User: The target is the Methylobacterium ribonuclease VapC, and the binder is a 94-residue minibinder. How does the starting design sit?

Target sequence: MFVDTSALVAILTAGAERPTLLSRLDGAVDPLTSGLAVFETAVAVARKTAMSVADAEAQVAEFIRVVGLRIVPVAEAETALALAAHARYGKGRHPARLNLGDCFAYACARMHGVPLLYVGDDFSQTDIRSALG

Starting binder sequence: MNEQLENLLEMIEINAKEIKEYNKEIKKSGDKELKKEGKEFFEEAEEFIKEVKKIMKNGDNMTDDDIEKVQKLWSEFLRIYLSMYKLVKEIRRK

Predicted starting complex, target first:
């Protein structure tokens, strides 16, 4: 599976869906994420807690080590898929209203042929498969 | 009290509840080394909870120093949470 920023934030900030997300991650073989998702997660955690970005980054890094998330590259192929996702599902183009981070999470999940682990409604109106079922 | 501080205190409380559940699961495992590690983490968590409770007694009179203490305690508490989660994950794999 590819782990979206929304799932990482819910886990690290004790969101209501954390127990479900962690249970699903326990069964995962080779769970993935990206540097963009890490960046977005650290910024969101820092904002929610008023802690420094450096401290939030350390918390994200620790979680990555504990779960064994593999950070996959975001390069030209992922960018092409993210642009296609934006054209189809993007903010201002579709009710899904995928933003920049969403489009790249979508692209990475499609590139690796894996479901996406996420919370909220953004991806539910797309054709991406949810890791929660 | 500001929204960010309220968020931190709620997150600490939720983590404290889950750490108690993790401690119960670790103690039931029968794995002597995991139980020793879990006990050490749990005792560290209990000390942090005591410190949070002291700060919370100030209520609306909390200072900027108190807020910084809560932020630091949250960082340490999350580290302990993830360490105990790792032990529970190891137990569940057996």

Reply: All structures and binding effects here are computed estimates, not measurements.

The binder uses its first and third helices. On helix 1, Q4, N7, L8, M11 and I14 lie along target T13, A14 and R47 to A50, while N15 and E18 engage target R18. On helix 3, Q71 reaches target A50, L78 meets Q59, Y81 meets R18, and L82 rests against E62 and F63. Farther along, binder Y85, K89 and R92 cover target L22, D26, V66 and V67.

Each round edits the parent sequence, meaning the best design so far, and is compared with it.

User: What is your best estimate of whether L82S with K89R strengthens, weakens or preserves binding?

Reply: Weakens, by this estimate. On helix 3, the small, polar S82 keeps target E62 but loses F63. R89 adds a salt bridge to target D26 and a hydrogen bond to the V66 backbone. The lost hydrophobic contact may outweigh those gains, though the edits are not separated. The parent sequence stays.

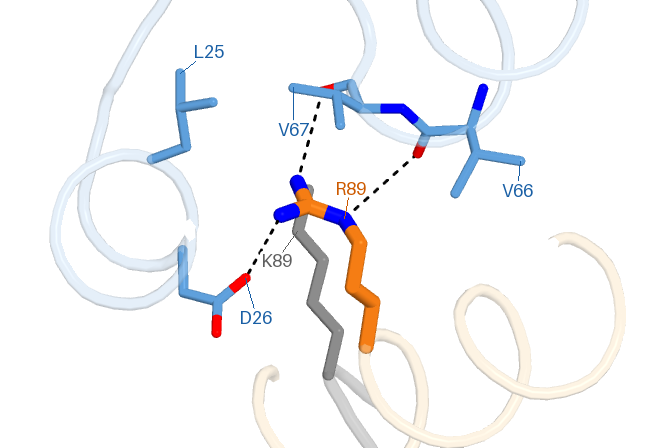
K89R beside target D26, V66 and V67, with the old side chain gray, the new one orange and target residues blue. Dashes in these pictures mark polar contacts in a single prediction; the discussion ignores those that don't recur across predictions.

User: True or false: E18Y strengthens binding.

Reply: False; predicted binding gets weaker, and the edit is dropped. Binder E18, on helix 1, forms a salt bridge with target R18. Tyrosine gives that up to lean against target P19, which suggests that the charge pair is worth more than the ring contact.

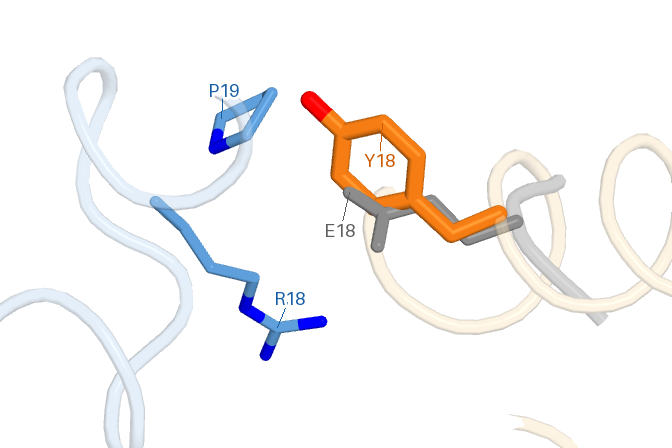
E18Y with target R18 and P19.

User: How would binding shift if the binder took on Q4V and Y85N?

Reply: It would probably not shift, so the parent sequence stands. V4 trades a hydrogen bond to the target R47 backbone for contact with T49. N85 keeps target L22 but loses V66 and D26, and binder R92 also loses D26. New contacts from binder M11, L78 and Y81 may compensate.

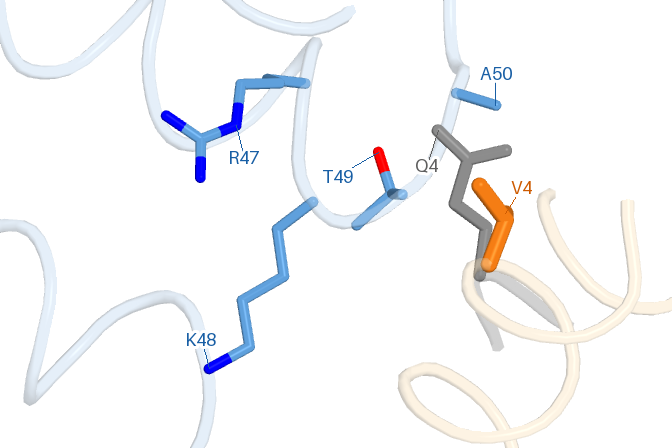
Q4V with target R47, K48, T49 and A50.

User: Does the Y81W variant bind more tightly or more loosely than the parent sequence?

Reply: More tightly, in the prediction. Binder Y81, on helix 3, lies against target R18 and hydrogen-bonds to it. Tryptophan loses that bond but spreads across target I11, R18 and L22, and its larger ring plausibly buries more of this hydrophobic patch. Binder W74 also gains contacts with target T13 and T49. Y81W joins the parent sequence.

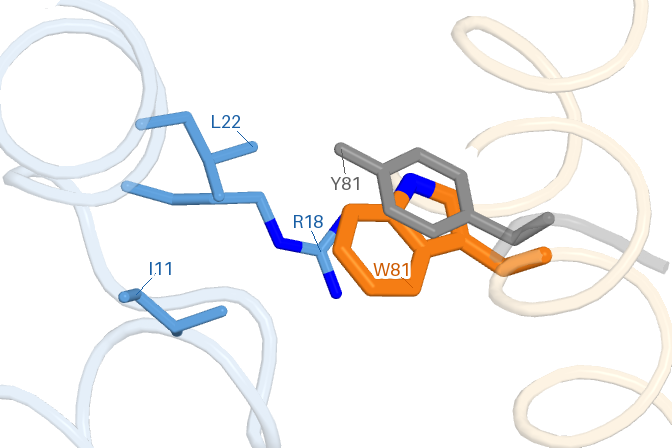
Y81W with target I11, R18 and L22.

User: State how Q4M with I14S alters the interaction.

Reply: The modelled interaction is diminished, and neither edit is kept. On helix 1, Q4 now only grazes target R47, and M4 settles against K48. I14 covers target A14, which serine hardly reaches, and binder W74 loses its hydrogen bond to target T49. Uncovering A14 is a plausible cost, but either edit could contribute.

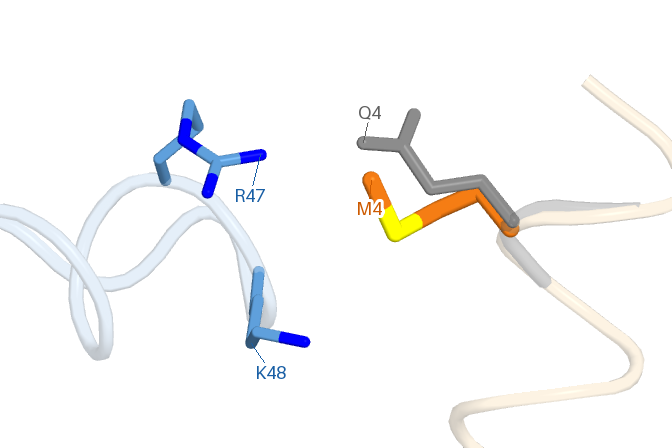
Q4M with target R47 and K48.

User: What is your estimate for E18D together with S75E?

Reply: Binding is preserved, by this estimate, and the parent sequence stays. The shorter D18 keeps the salt bridge to target R18 but no longer lies along its side chain. On helix 3, E75 reaches target M51, which serine only brushes, yet brings negative charge close to target D55. Those effects may cancel.

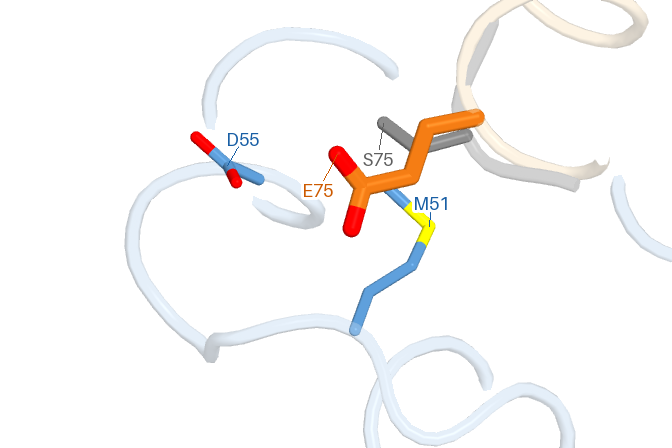
S75E with target M51 and D55.

User: True or false: L8M strengthens binding.

Reply: False; binding is expected to weaken, so L8 stays. This helix 1 leucine sits against target T49, whereas methionine leaves T49 and only skims K48. Both are hydrophobic, so the branched shape of leucine probably makes the difference.

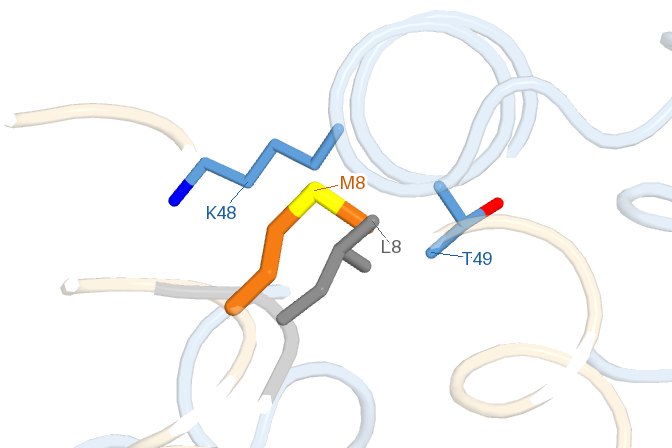
L8M with target K48 and T49.

User: How would binding shift with W74I and K89R?

Reply: It would probably strengthen. On helix 3, I74 still touches target T49, but gives up the hydrogen bond to it and the contact with T13. R89 keeps the salt bridge that K89 makes to target D26 in this parent sequence, hydrogen-bonds to the V66 backbone and rests against V67. Arginine's broad charged tip suits such bridging, though the credit belongs to the pair. Both edits are carried forward.

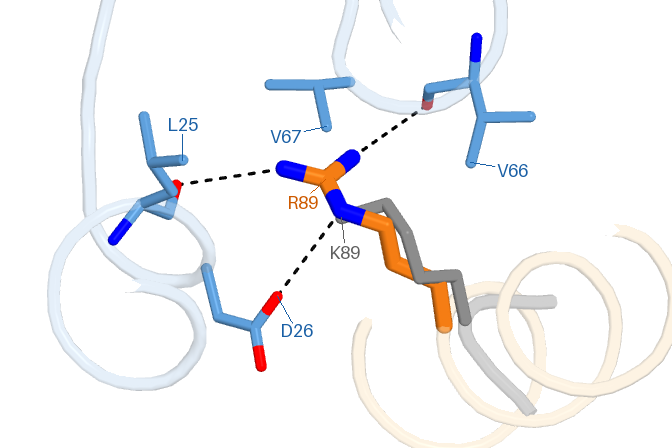
K89R with target L25, D26, V66 and V67.

User: Does the N15E variant bind more tightly or more loosely?

Reply: More loosely, according to the prediction, so N15 stays. On helix 1, its hydrogen bond to target R18 becomes a salt bridge, which looks favorable, so the contacts do not explain the result. One possibility is that a second acid so near binder E18 brings repulsion.

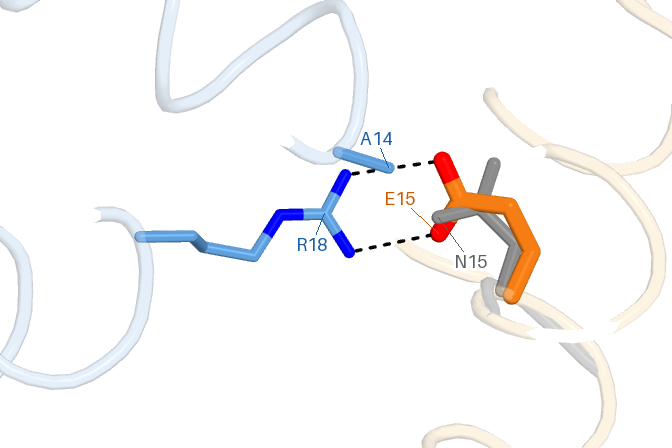
N15E with target A14 and R18.

User: State how L82D alters the interaction.

Reply: The predicted interaction is greatly diminished, and the edit is discarded. Binder L82 lies against target Q59, E62 and F63, while aspartate keeps only E62. Losing hydrophobic cover over F63 and setting one acid beside another are both likely costs. Binder I74 also loses target T49.

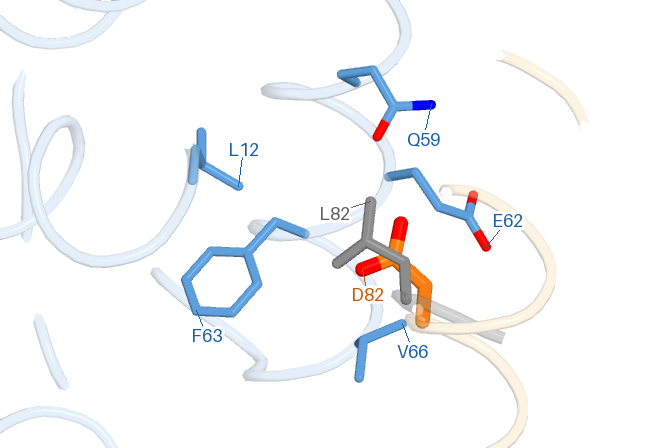
L82D with target Q59, E62 and F63.

User: Do you estimate that L82F with R89Q strengthens, weakens or preserves binding?

Reply: Weakens it sharply, by this estimate, so neither is kept. F82 holds target E62 and F63 but loses Q59. Q89 touches target V66 but gives up the D26 salt bridge, the backbone hydrogen bond and V67. Binder L8 and I74 both leave target T49. The bulky ring, the lost charge or both could be responsible.

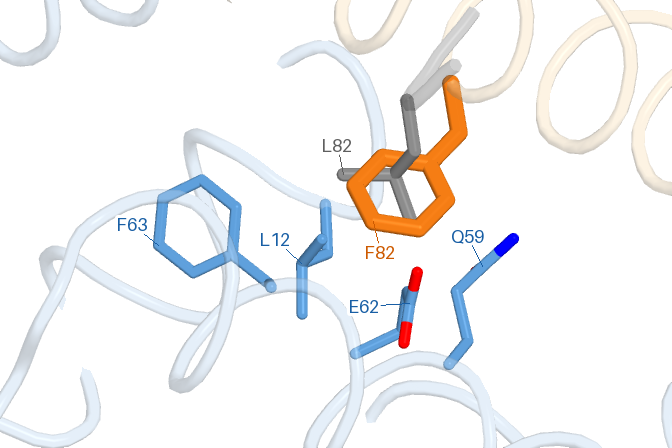
L82F with target Q59, E62 and F63.

User: True or false: L78M strengthens binding.

Reply: False; predicted binding is essentially unchanged, and L78 stays. On helix 3, methionine keeps the contact with target Q59 and adds M51. Meanwhile binder W81 loses target I11, and binder L82 exchanges Q59 for V66. It looks like an even trade.

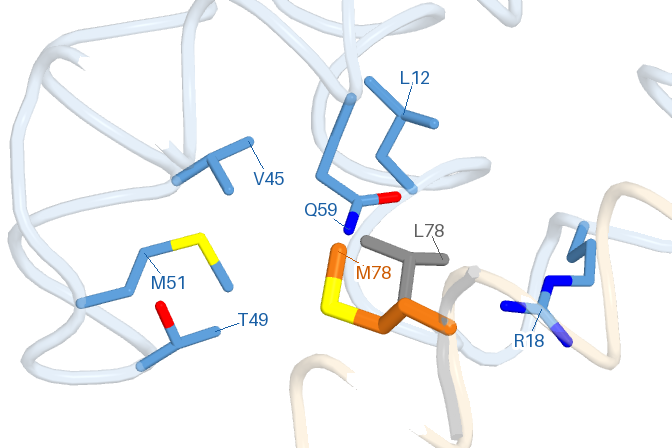
L78M with target L12, M51 and Q59.

User: How would binding shift with I74R and R89W?

Reply: It would likely weaken a great deal, so the parent sequence stands. R74 adds hydrogen bonds to the backbone of target K48 and T49, but binder L8 loses T49. W89 stays with target D26, V66 and V67, yet cannot form the salt bridge. Losing that charge is a plausible cause, though R74 may share the blame.

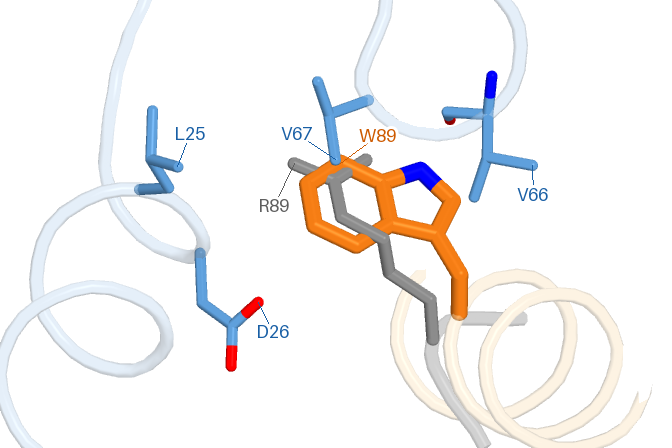
R89W with target D26, V66 and V67.

User: Does the variant with E18D alone bind more tightly or more loosely?

Reply: Neither; it is predicted to bind about as well, and E18 stays. Aspartate again keeps the salt bridge to target R18 while making less side-chain contact. Taken with E18Y, this suggests that charge matters more than length at binder position 18.

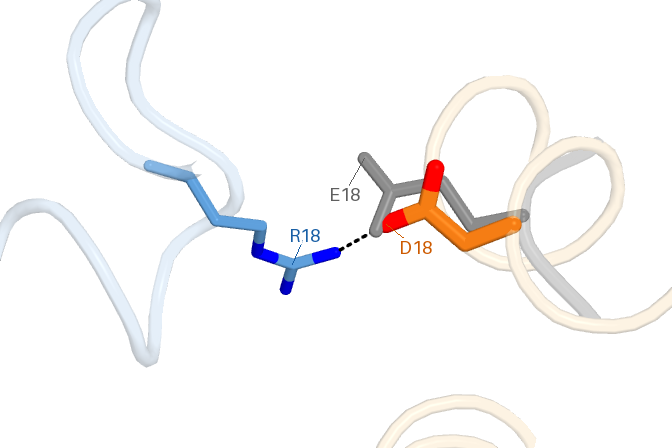
E18D with target R18.

User: State how L8P with L78M alters the interaction.

Reply: The computed interaction is diminished, and both edits are dropped. P8 loses target T49 and finds no lasting partner, while M78 touches target L12, M51 and Q59. Since L78M alone is about neutral, proline is the likely cause. It removes the leucine contact and may also distort helix 1.

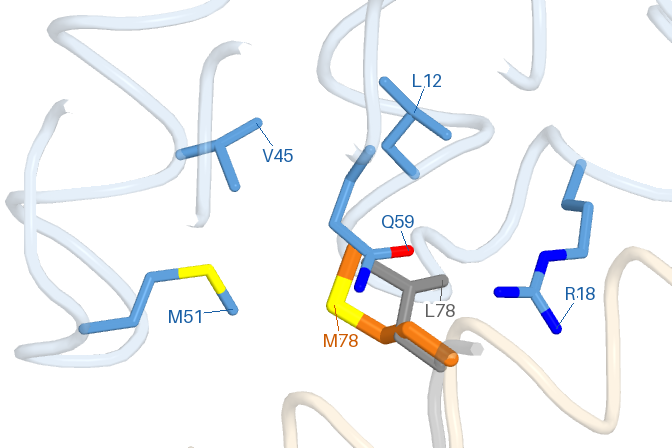
L78M with target L12, M51 and Q59.

User: What is your estimate for N15M together with I74L?

Reply: Binding weakens greatly, by this estimate, and the parent sequence stays. M15 cannot keep the hydrogen bond to target R18, and only brushes it and L12. L74 meets target T49 as isoleucine does, while binder W81 exchanges target I11 for F63. The lost hydrogen bond is the clearest suspect, but I74L cannot be ruled out.

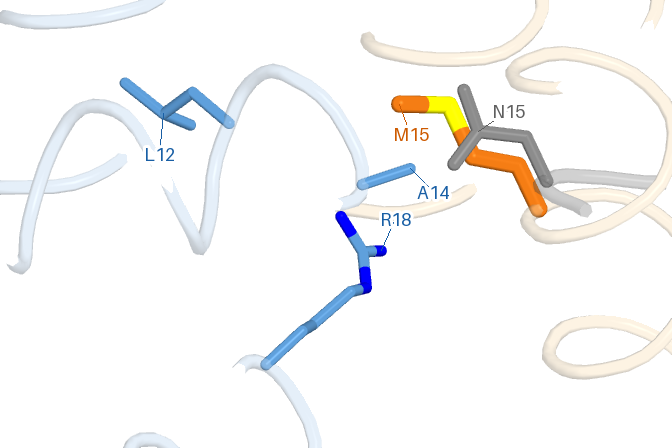
N15M with target L12, A14 and R18.

User: True or false: I74H with L82I strengthens binding.

Reply: True, predicted binding improves, and both edits are kept. H74 still meets target T49, and I82 keeps Q59, E62 and F63, so their own contacts do not explain the gain. Elsewhere, binder S75 gains a hydrogen bond to target Q59, W81 reaches F63, and M11 moves from K48 to T49. The pair may let the helices seat more snugly.

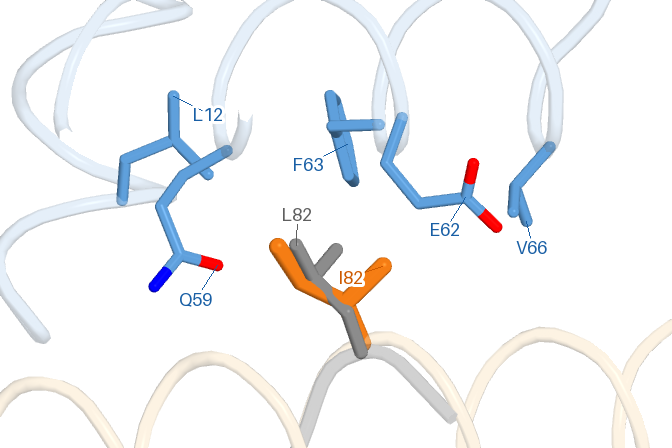
L82I with target Q59, E62 and F63.

User: Which design is best overall?

Reply: The one from that round, which differs from the start by W74H, Y81W, L82I and K89R. It is predicted to bind far better than the starting design, and its modelled interface is a confident one.

Final binder sequence: MNEQLENLLEMIEINAKEIKEYNKEIKKSGDKELKKEGKEFFEEAEEFIKEVKKIMKNGDNMTDDDIEKVQKLHSEFLRIWISMYKLVREIRRK

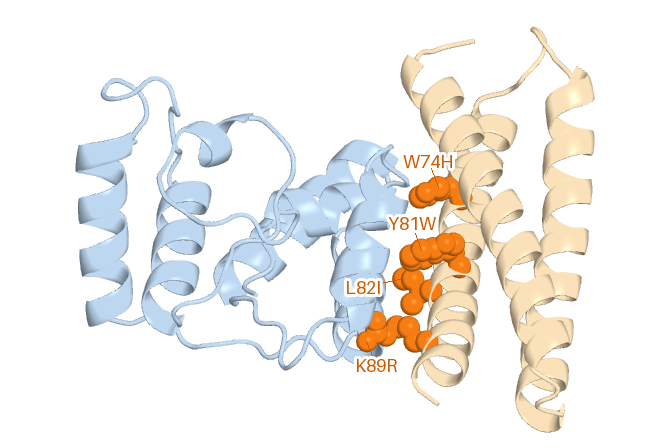
The final complex, with the target pale blue, the binder pale orange and the side chains that differ from the start as orange spheres.

User: What does this target want from a binder?

Reply: The predictions favor a hydrophobic center on helix 3 with polar anchors around it. In the center, they favor tryptophan at binder position 81, spanning target I11, R18, L22 and F63, and leucine or isoleucine at 82, against target Q59, E62 and F63. Position 78 accepts leucine or methionine. Histidine at 74, beside target T49, is supported only together with I82.

For anchors, they favor a positive charge at binder position 89, with arginine linking target D26 to the backbone of V66 and V67. Binder Y85 and R92 also engage D26, though those contacts seem less essential. Target R18 is best served by a neutral asparagine at binder position 15 and either acid at 18. Along helix 1, the predictions favor keeping L8 against target T49 and probably I14 against A14.

The clearest things to avoid are aspartate at binder position 82, tyrosine at 18, glutamate at 15 and methionine at 8. Paired edits also argue, less firmly, against serine or phenylalanine at 82, an uncharged residue at 89, methionine at 15 and proline at 8.